The target is an RNase III domain-containing protein from the fungal family Elsinoaceae.

Target sequence: MNNADQIRQHKVTAIRAMLGQDLDEGYVWEALQMPGSGVFAVHGRRLHKGHRPLAGVGDRVAALLVAGDAYHQNVDVGTTSRLISDRCSNNRLAQVCLAHGLDKHINVNPSHVGPLGQTTTSATVEALIGAAYHSGGLDMARRVMERLGLI

Starting binder, a 93-residue miniprotein: DDEEEEEFKEVIKELFKEMLKDKSFKEFAKRDNLYEYMDMVFDYLKEKEGDDSDIDIMGKGDKGDPYYFTLTVTVEKGDDKLEVELDLKDDDN

Co-folded model of the target and the binder:
Amino acid sequence: MNNADQIRQHKVTAIRAMLGQDLDEGYVWEALQMPGSGVFAVHGRRLHKGHRPLAGVGDRVAALLVAGDAYHQNVDVGTTSRLISDRCSNNRLAQVCLAHGLDKHINVNPSHVGPLGQTTTSATVEALIGAAYHSGGLDMARRVMERLGLI
Amino acid sequence: DDEEEEEFKEVIKELFKEMLKDKSFKEFAKRDNLYEYMDMVFDYLKEKEGDDSDIDIMGKGDKGDPYYFTLTVTVEKGDDKLEVELDLKDDDN
């Protein structure tokens, strides 16, 4: 087992310990990839923009789950829109990333200088929600969001 | 196995030499050229191992050495797993 495989295993294991052992390892590793991280393929998938496409999936999954709860509780449309905006904002997601120590496991661009920005930290949370969705559908995505305090 | 590992290393190195040809490594390592090379490696591995193979590719340059690039490739197919790590340098080509 080489050093790169050991780093991957360590980071993936840490995320699964926090968010669920049933999370698919490949999607978790993809979710951790900052654009330019040097990871060009994961689990047979090409990554030209790192975790960004998976974050797009996670963003929509998170909004769906918040809206679904609001619908079930008879919350009006305007309030529902504000709930989604408040819980899924880049600022909120970045705070969640840091609060849970998820940022420690992001595979960063080797040329990156300084602290990770809000875009990277929020996208990682979204991508992890997307990874949960691909691992076990909306039920698993909900469990991840609950563990992160987003629902 | 060792023979398949060495075959992959040889082909990946030959692809690197082809892509480097008339470029400095600094110029090659620009994002578009690097992704083009990685796509060629990915396509080779998929052709060789089939669509049902799980392929991981990670590359890491040395921030202070414009002529150094370490590539890690993992291919899984069924119970078989092959992990390859190789250094790609101008003086190693």

The site centers on a target loop running from G36 to H48, with the target's N2, D5, R8, N109 and P110 nearby. All structures and outcomes here come from computation, not experiment.

Each variant is compared with the parent, the best design so far, and its swaps carry forward only if it improves on that design. Residues belong to the binder unless marked as the target's.

## Variant 1: positions 54 and 57

Problem: D54 rests against target H43, while I57 packs against target F40 and A41 and hydrogen-bonds with their backbone. What do D54→Q and I57→H do?

Solution: They are predicted to weaken binding, and no reliable pose emerges. Histidine may suit the nonpolar contact poorly, but either swap could be responsible.

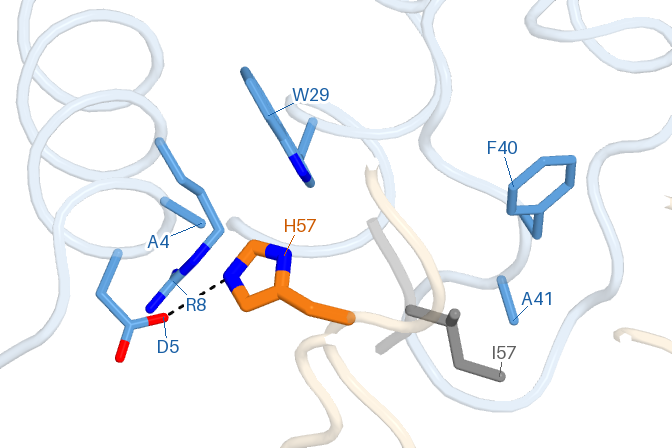
I57→H near target F40 and A41, with the old side chain gray, the new one orange and target residues blue. Dashes in these pictures mark polar contacts in a single prediction; only those that persist from model to model count as bonds in the text.

## Variant 2: positions 57 and 85

Problem: I57 lies against target F40 and A41, and E85 grazes target N2. How do I57→N and E85→A fare?

Solution: The calculation strongly disfavors them and cannot place the binder confidently. Losing isoleucine's hydrophobic packing is a plausible cause.

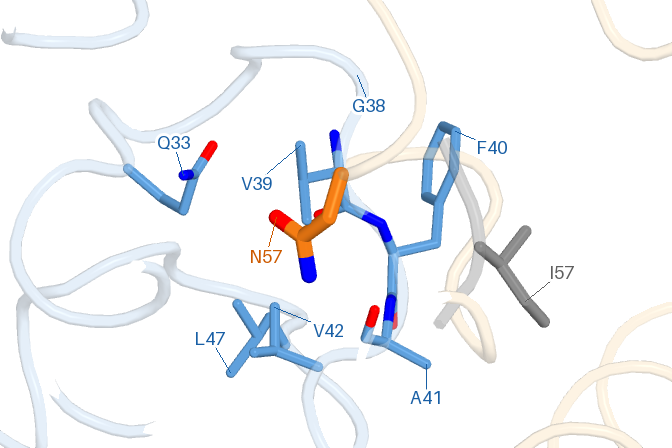
I57→N, laid onto the parent's pose, beside target F40 and A41.

## Variant 3: positions 43, 54 and 57

Problem: D43 forms a salt bridge with target R46, D54 meets target H43, and I57 meets target F40 and A41. What follows from D43→W, D54→H and I57→W?

Solution: The modelled interaction gets much weaker, with no dependable pose. The lost charge and the bulky rings may both contribute.

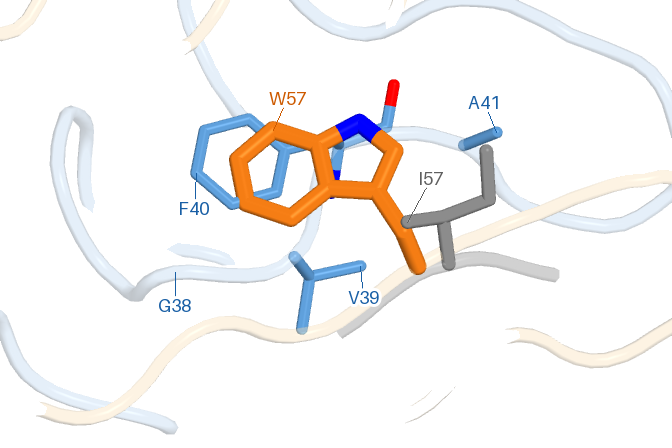
I57→W, overlaid on the parent's pose, with target G38 through A41.

## Variant 4: position 39

Problem: D39, on the third helix, salt-bridges to target R46 and hydrogen-bonds to target H48. What is the effect of D39→E?

Solution: It brings a large predicted loss and an uncertain pose. Glutamate keeps the charge but is one carbon longer, suggesting that these contacts require a precise reach.

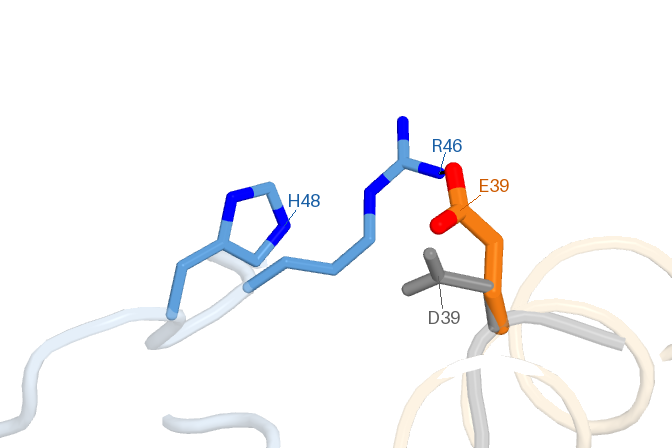
D39→E beside target R46 and H48.

## Variant 5: positions 56 and 85

Problem: D56, on the first strand, pairs with target R8, touches target V42 and hydrogen-bonds to the backbone of target H43. E85 brushes target N2. What about D56→P with E85→P?

Solution: The pair is predicted to impair binding severely, leaving no clear pose. Proline lacks both the charge and a backbone NH, so it probably costs the salt bridge and distorts the strands.

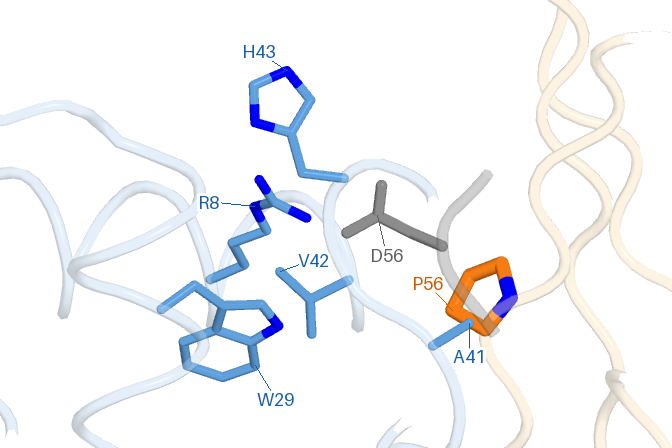
D56→P, placed on the parent's pose, near target R8, V42 and H43.

## Variant 6: positions 56, 57 and 83

Problem: D56 pairs with target R8, I57 contacts target F40 and A41, and E83 sits near the similarly charged target D5. How do D56→Y, I57→Y and E83→R perform?

Solution: They are heavily disfavored by the calculation, and the binder's placement is unresolved. Two tyrosines may crowd the target loop while sacrificing a salt bridge.

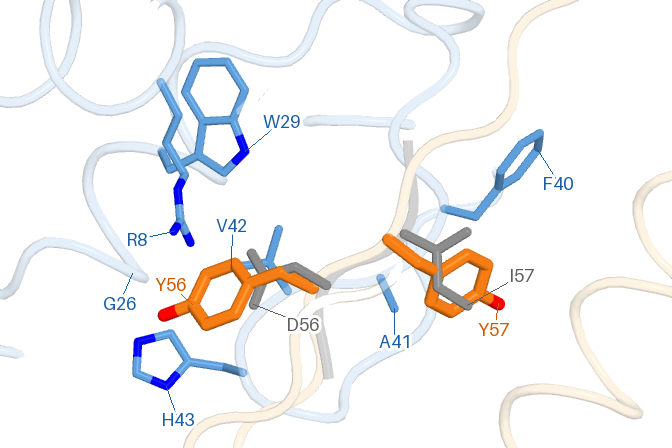
D56→Y and I57→Y with target R8 and F40 through H43.

## Variant 7: positions 38, 57 and 59

Problem: M38 and I57 both touch target F40, and G59 shares a backbone hydrogen bond with target G38. What happens with M38→R, I57→V and G59→R?

Solution: Predicted binding weakens sharply, without a trustworthy pose. Large charged side chains may fit badly around this aromatic ring, though no swap is isolated.

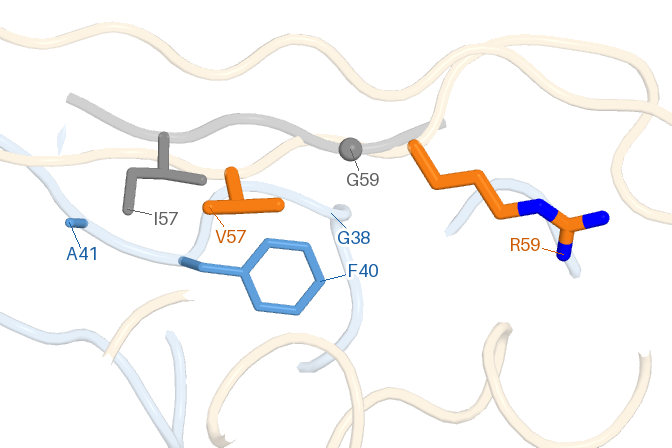
I57→V and G59→R, laid onto the parent's pose, near target G38, F40 and A41.

## Variant 8: position 58

Problem: M58, on the first strand, leans on target V39. What does M58→I do?

Solution: The modelled interaction gets weaker and yields no settled pose. Both side chains are hydrophobic, so shape may matter, but there are no contacts to confirm this.

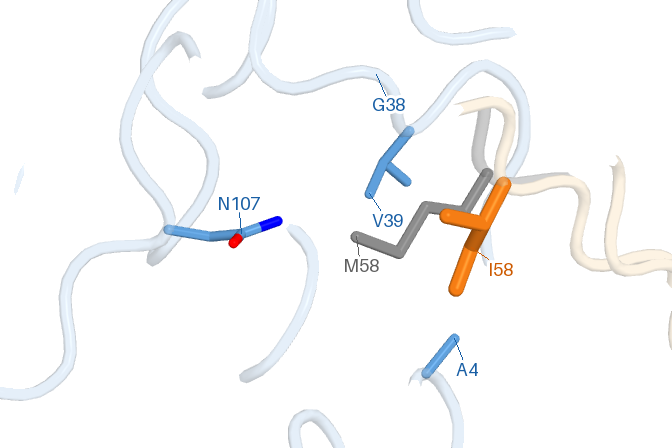
M58→I beside target G38 and V39.

## Variant 9: positions 58 and 85

Problem: M58 contacts target V39, while E85 just reaches target N2. What comes of M58→P and E85→K?

Solution: The predicted loss is large and the pose uncertain. Proline may bend the strand between I57 and G59, whose backbones both bond to the target.

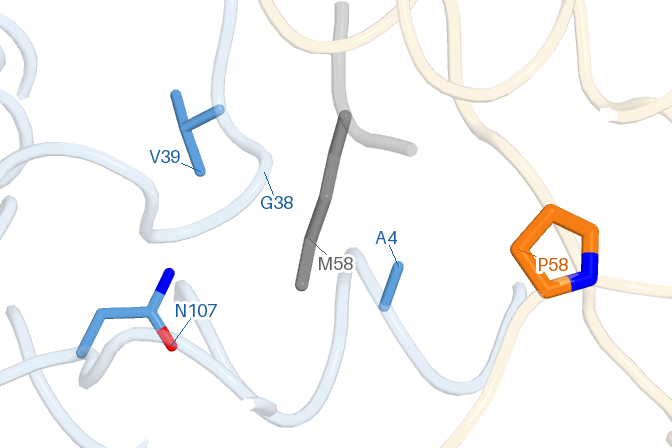
M58→P, overlaid on the parent's pose, near target G38 and V39.

## Variant 10: position 58

Problem: M58 sits against target V39. How does M58→T fare?

Solution: It is predicted to strengthen binding, and this variant becomes the parent. T58 only skims target G38, V39 and F40, so contacts do not explain the gain. Threonine's branched side chain suits strands, but so does isoleucine's; smaller size or polarity may be the difference.

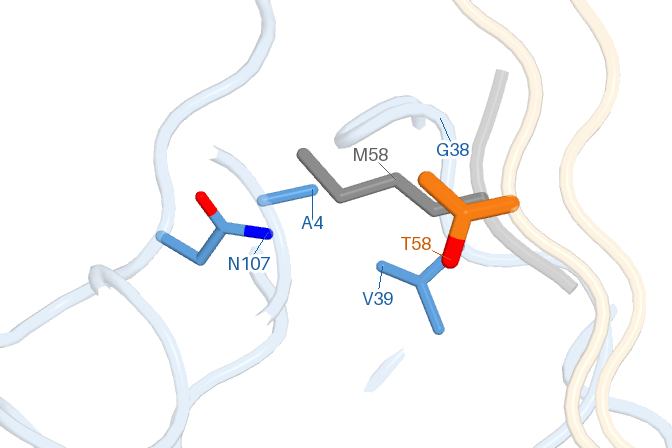
M58→T with target A4, G38, V39 and N107.

## Variant 11: positions 54 and 72

Problem: D54 rests on target H43, and T72, on the second strand, grazes target N2. What do D54→K and T72→N do?

Solution: The calculation favors them, and both carry forward. K54 still meets target H43, which D56 now packs against too. N72 hydrogen-bonds to target N2, while E83 loses a bond to that residue. The new amide contact may help, but the swaps' contributions cannot be separated.

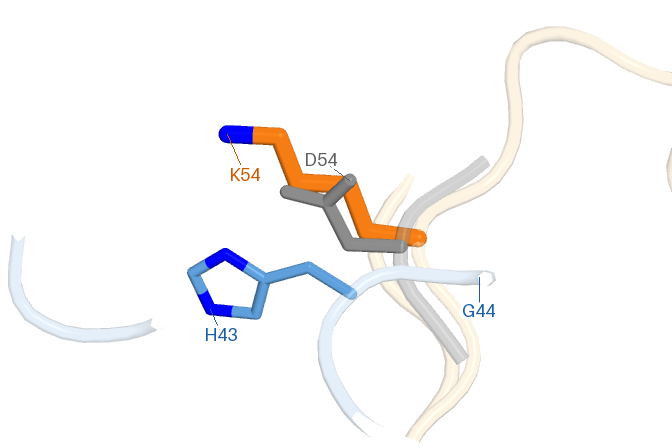
D54→K beside target H43 and G44.

## Variant 12: positions 60 and 83

Problem: K60 has no lasting target contact, and E83 lies near the acidic target D5. What is the effect of K60→E with E83→R?

Solution: Predicted binding is essentially unchanged, so the parent stays. R83 gains a salt bridge to target D5 and a hydrogen bond to target N2. These may add little, or the other swap may offset them.

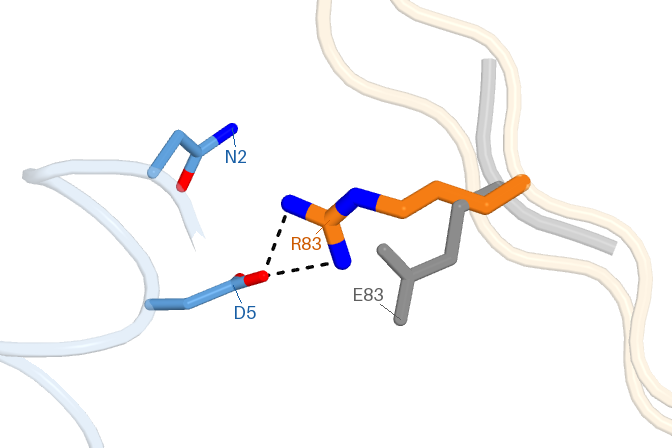
E83→R with target N2 and D5.

## Variant 13: position 38

Problem: M38, on the third helix, presses against target F40. What does M38→R do alone?

Solution: It is predicted to impair binding greatly. R38 touches target F40 and R46 and hydrogen-bonds to the backbone of target F40 and L47. However, D39 loses its bond to target H48, and D43 its salt bridge to target R46. Arginine appears to disrupt more valuable contacts than it makes.

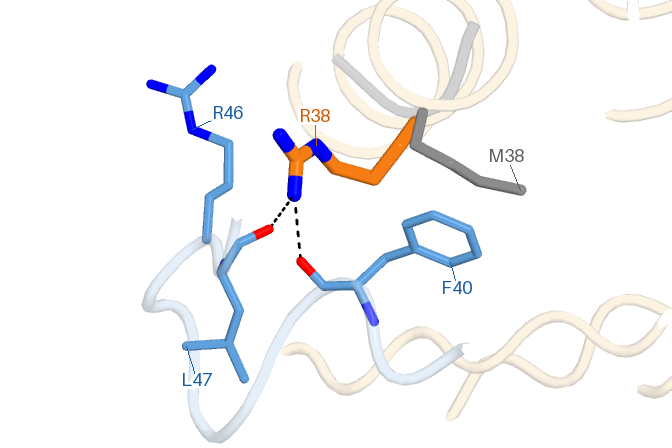
M38→R among target F40, R46 and L47.

## Variant 14: positions 34, 59 and 85

Problem: L34 touches target F40, G59 bonds to the backbone of target G38, and E85 brushes target N2. How do L34→R, G59→A and E85→Y fare?

Solution: The modelled interaction gets weaker. R34 and A59 keep the old contacts, A59 also reaches target F40, and Y85 packs against target N2. The contacts give no clear explanation, though burying a charge beside target F40 could be costly.

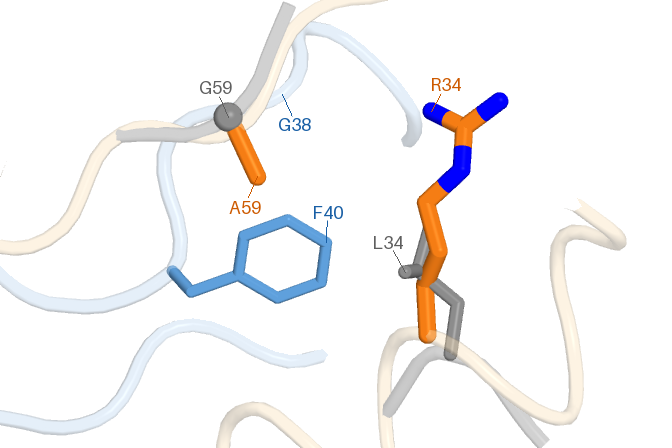
G59→A and L34→R near target G38 and F40.

## Variant 15: positions 42 and 56

Problem: F42 lies across target A41, G44 and R46, while D56 engages target R8, V42 and H43. What follows from F42→E and D56→M?

Solution: The result is a large predicted loss, with no reliable pose. One swap puts charge into a packing position and the other removes it from a salt bridge, so either could be harmful.

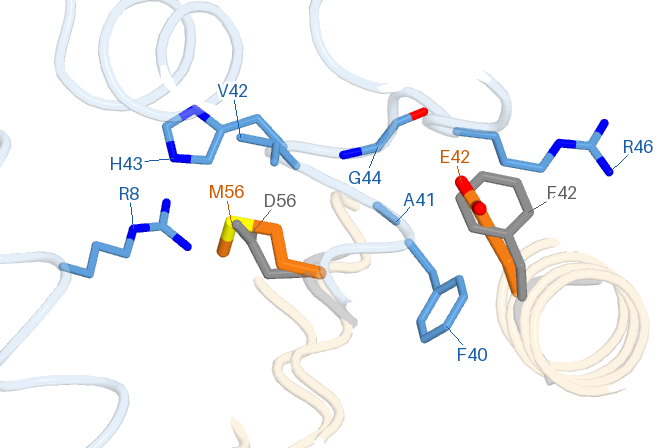
D56→M and F42→E, placed on the parent's pose, near target R8, A41, H43 and R46.

## Variant 16: position 69

Problem: F69, on the second strand, makes only glancing contact with target F40. What does F69→N do?

Solution: The calculation strongly disfavors it. N69 holds no stable target contact, while Y68 now meets target G38 and F40, and G64 forms a backbone bond with target P110. This shift suggests that F69 helps hold the binder's local shape.

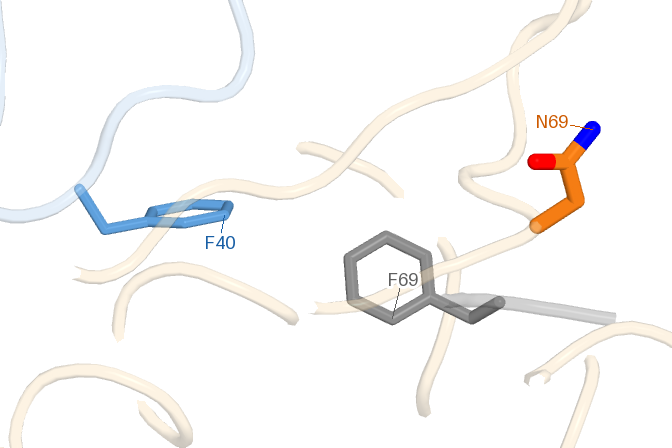
F69→N beside target F40.

## Variant 17: positions 38, 42 and 60

Problem: M38 touches target F40, F42 covers target A41, G44 and R46, and K60 has no consistent target partner. What happens with M38→A, F42→L and K60→L?

Solution: Together they are predicted to improve binding, and all are kept. A38 and L42 retain the same partners, and L60 still has none. Binder K46 now packs against target G44 and hydrogen-bonds to its backbone, despite nearing the positive target R46, while D56 loses its packing against target V42 and H43. Smaller side chains may let the helix settle closer, but no single swap can be credited.

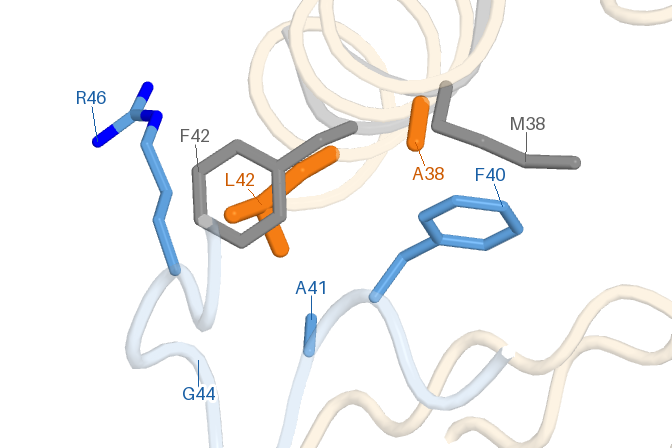
F42→L and M38→A with target F40, A41, G44 and R46.

## What this target wants

The best design is variant 17, which carries M38→A, F42→L, D54→K, M58→T, K60→L and T72→N and is predicted to bind far better than the starting binder.

Final sequence: DDEEEEEFKEVIKELFKEMLKDKSFKEFAKRDNLYEYADMVLDYLKEKEGDDSKIDITGLGDKGDPYYFTLNVTVEKGDDKLEVELDLKDDDN

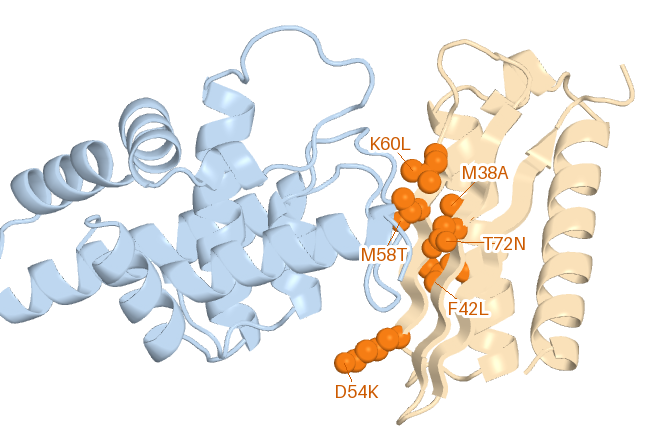
The final complex, with the target pale blue, the binder pale orange and side chains that differ from the start as orange spheres.

The predictions favor a strand that pairs with the target loop through the backbones of I55, I57 and G59, with isoleucine at 57 and threonine at 58. They favor nonpolar or aromatic side chains around target F40, supplied by L34, Y35, A38, I57 and F69. Aspartates suit the target's arginines: D39 and D43 for target R46, and D56 for target R8. K54 with N72, and the smaller A38 and L42 with L60, are favored as groups.

The calculation disfavors lengthening D39, placing arginine at 38 or isoleucine at 58, and trading F69 for asparagine. It also disfavors every tested combination that puts proline in a strand or replaces D56 or I57, although those swaps never appear alone.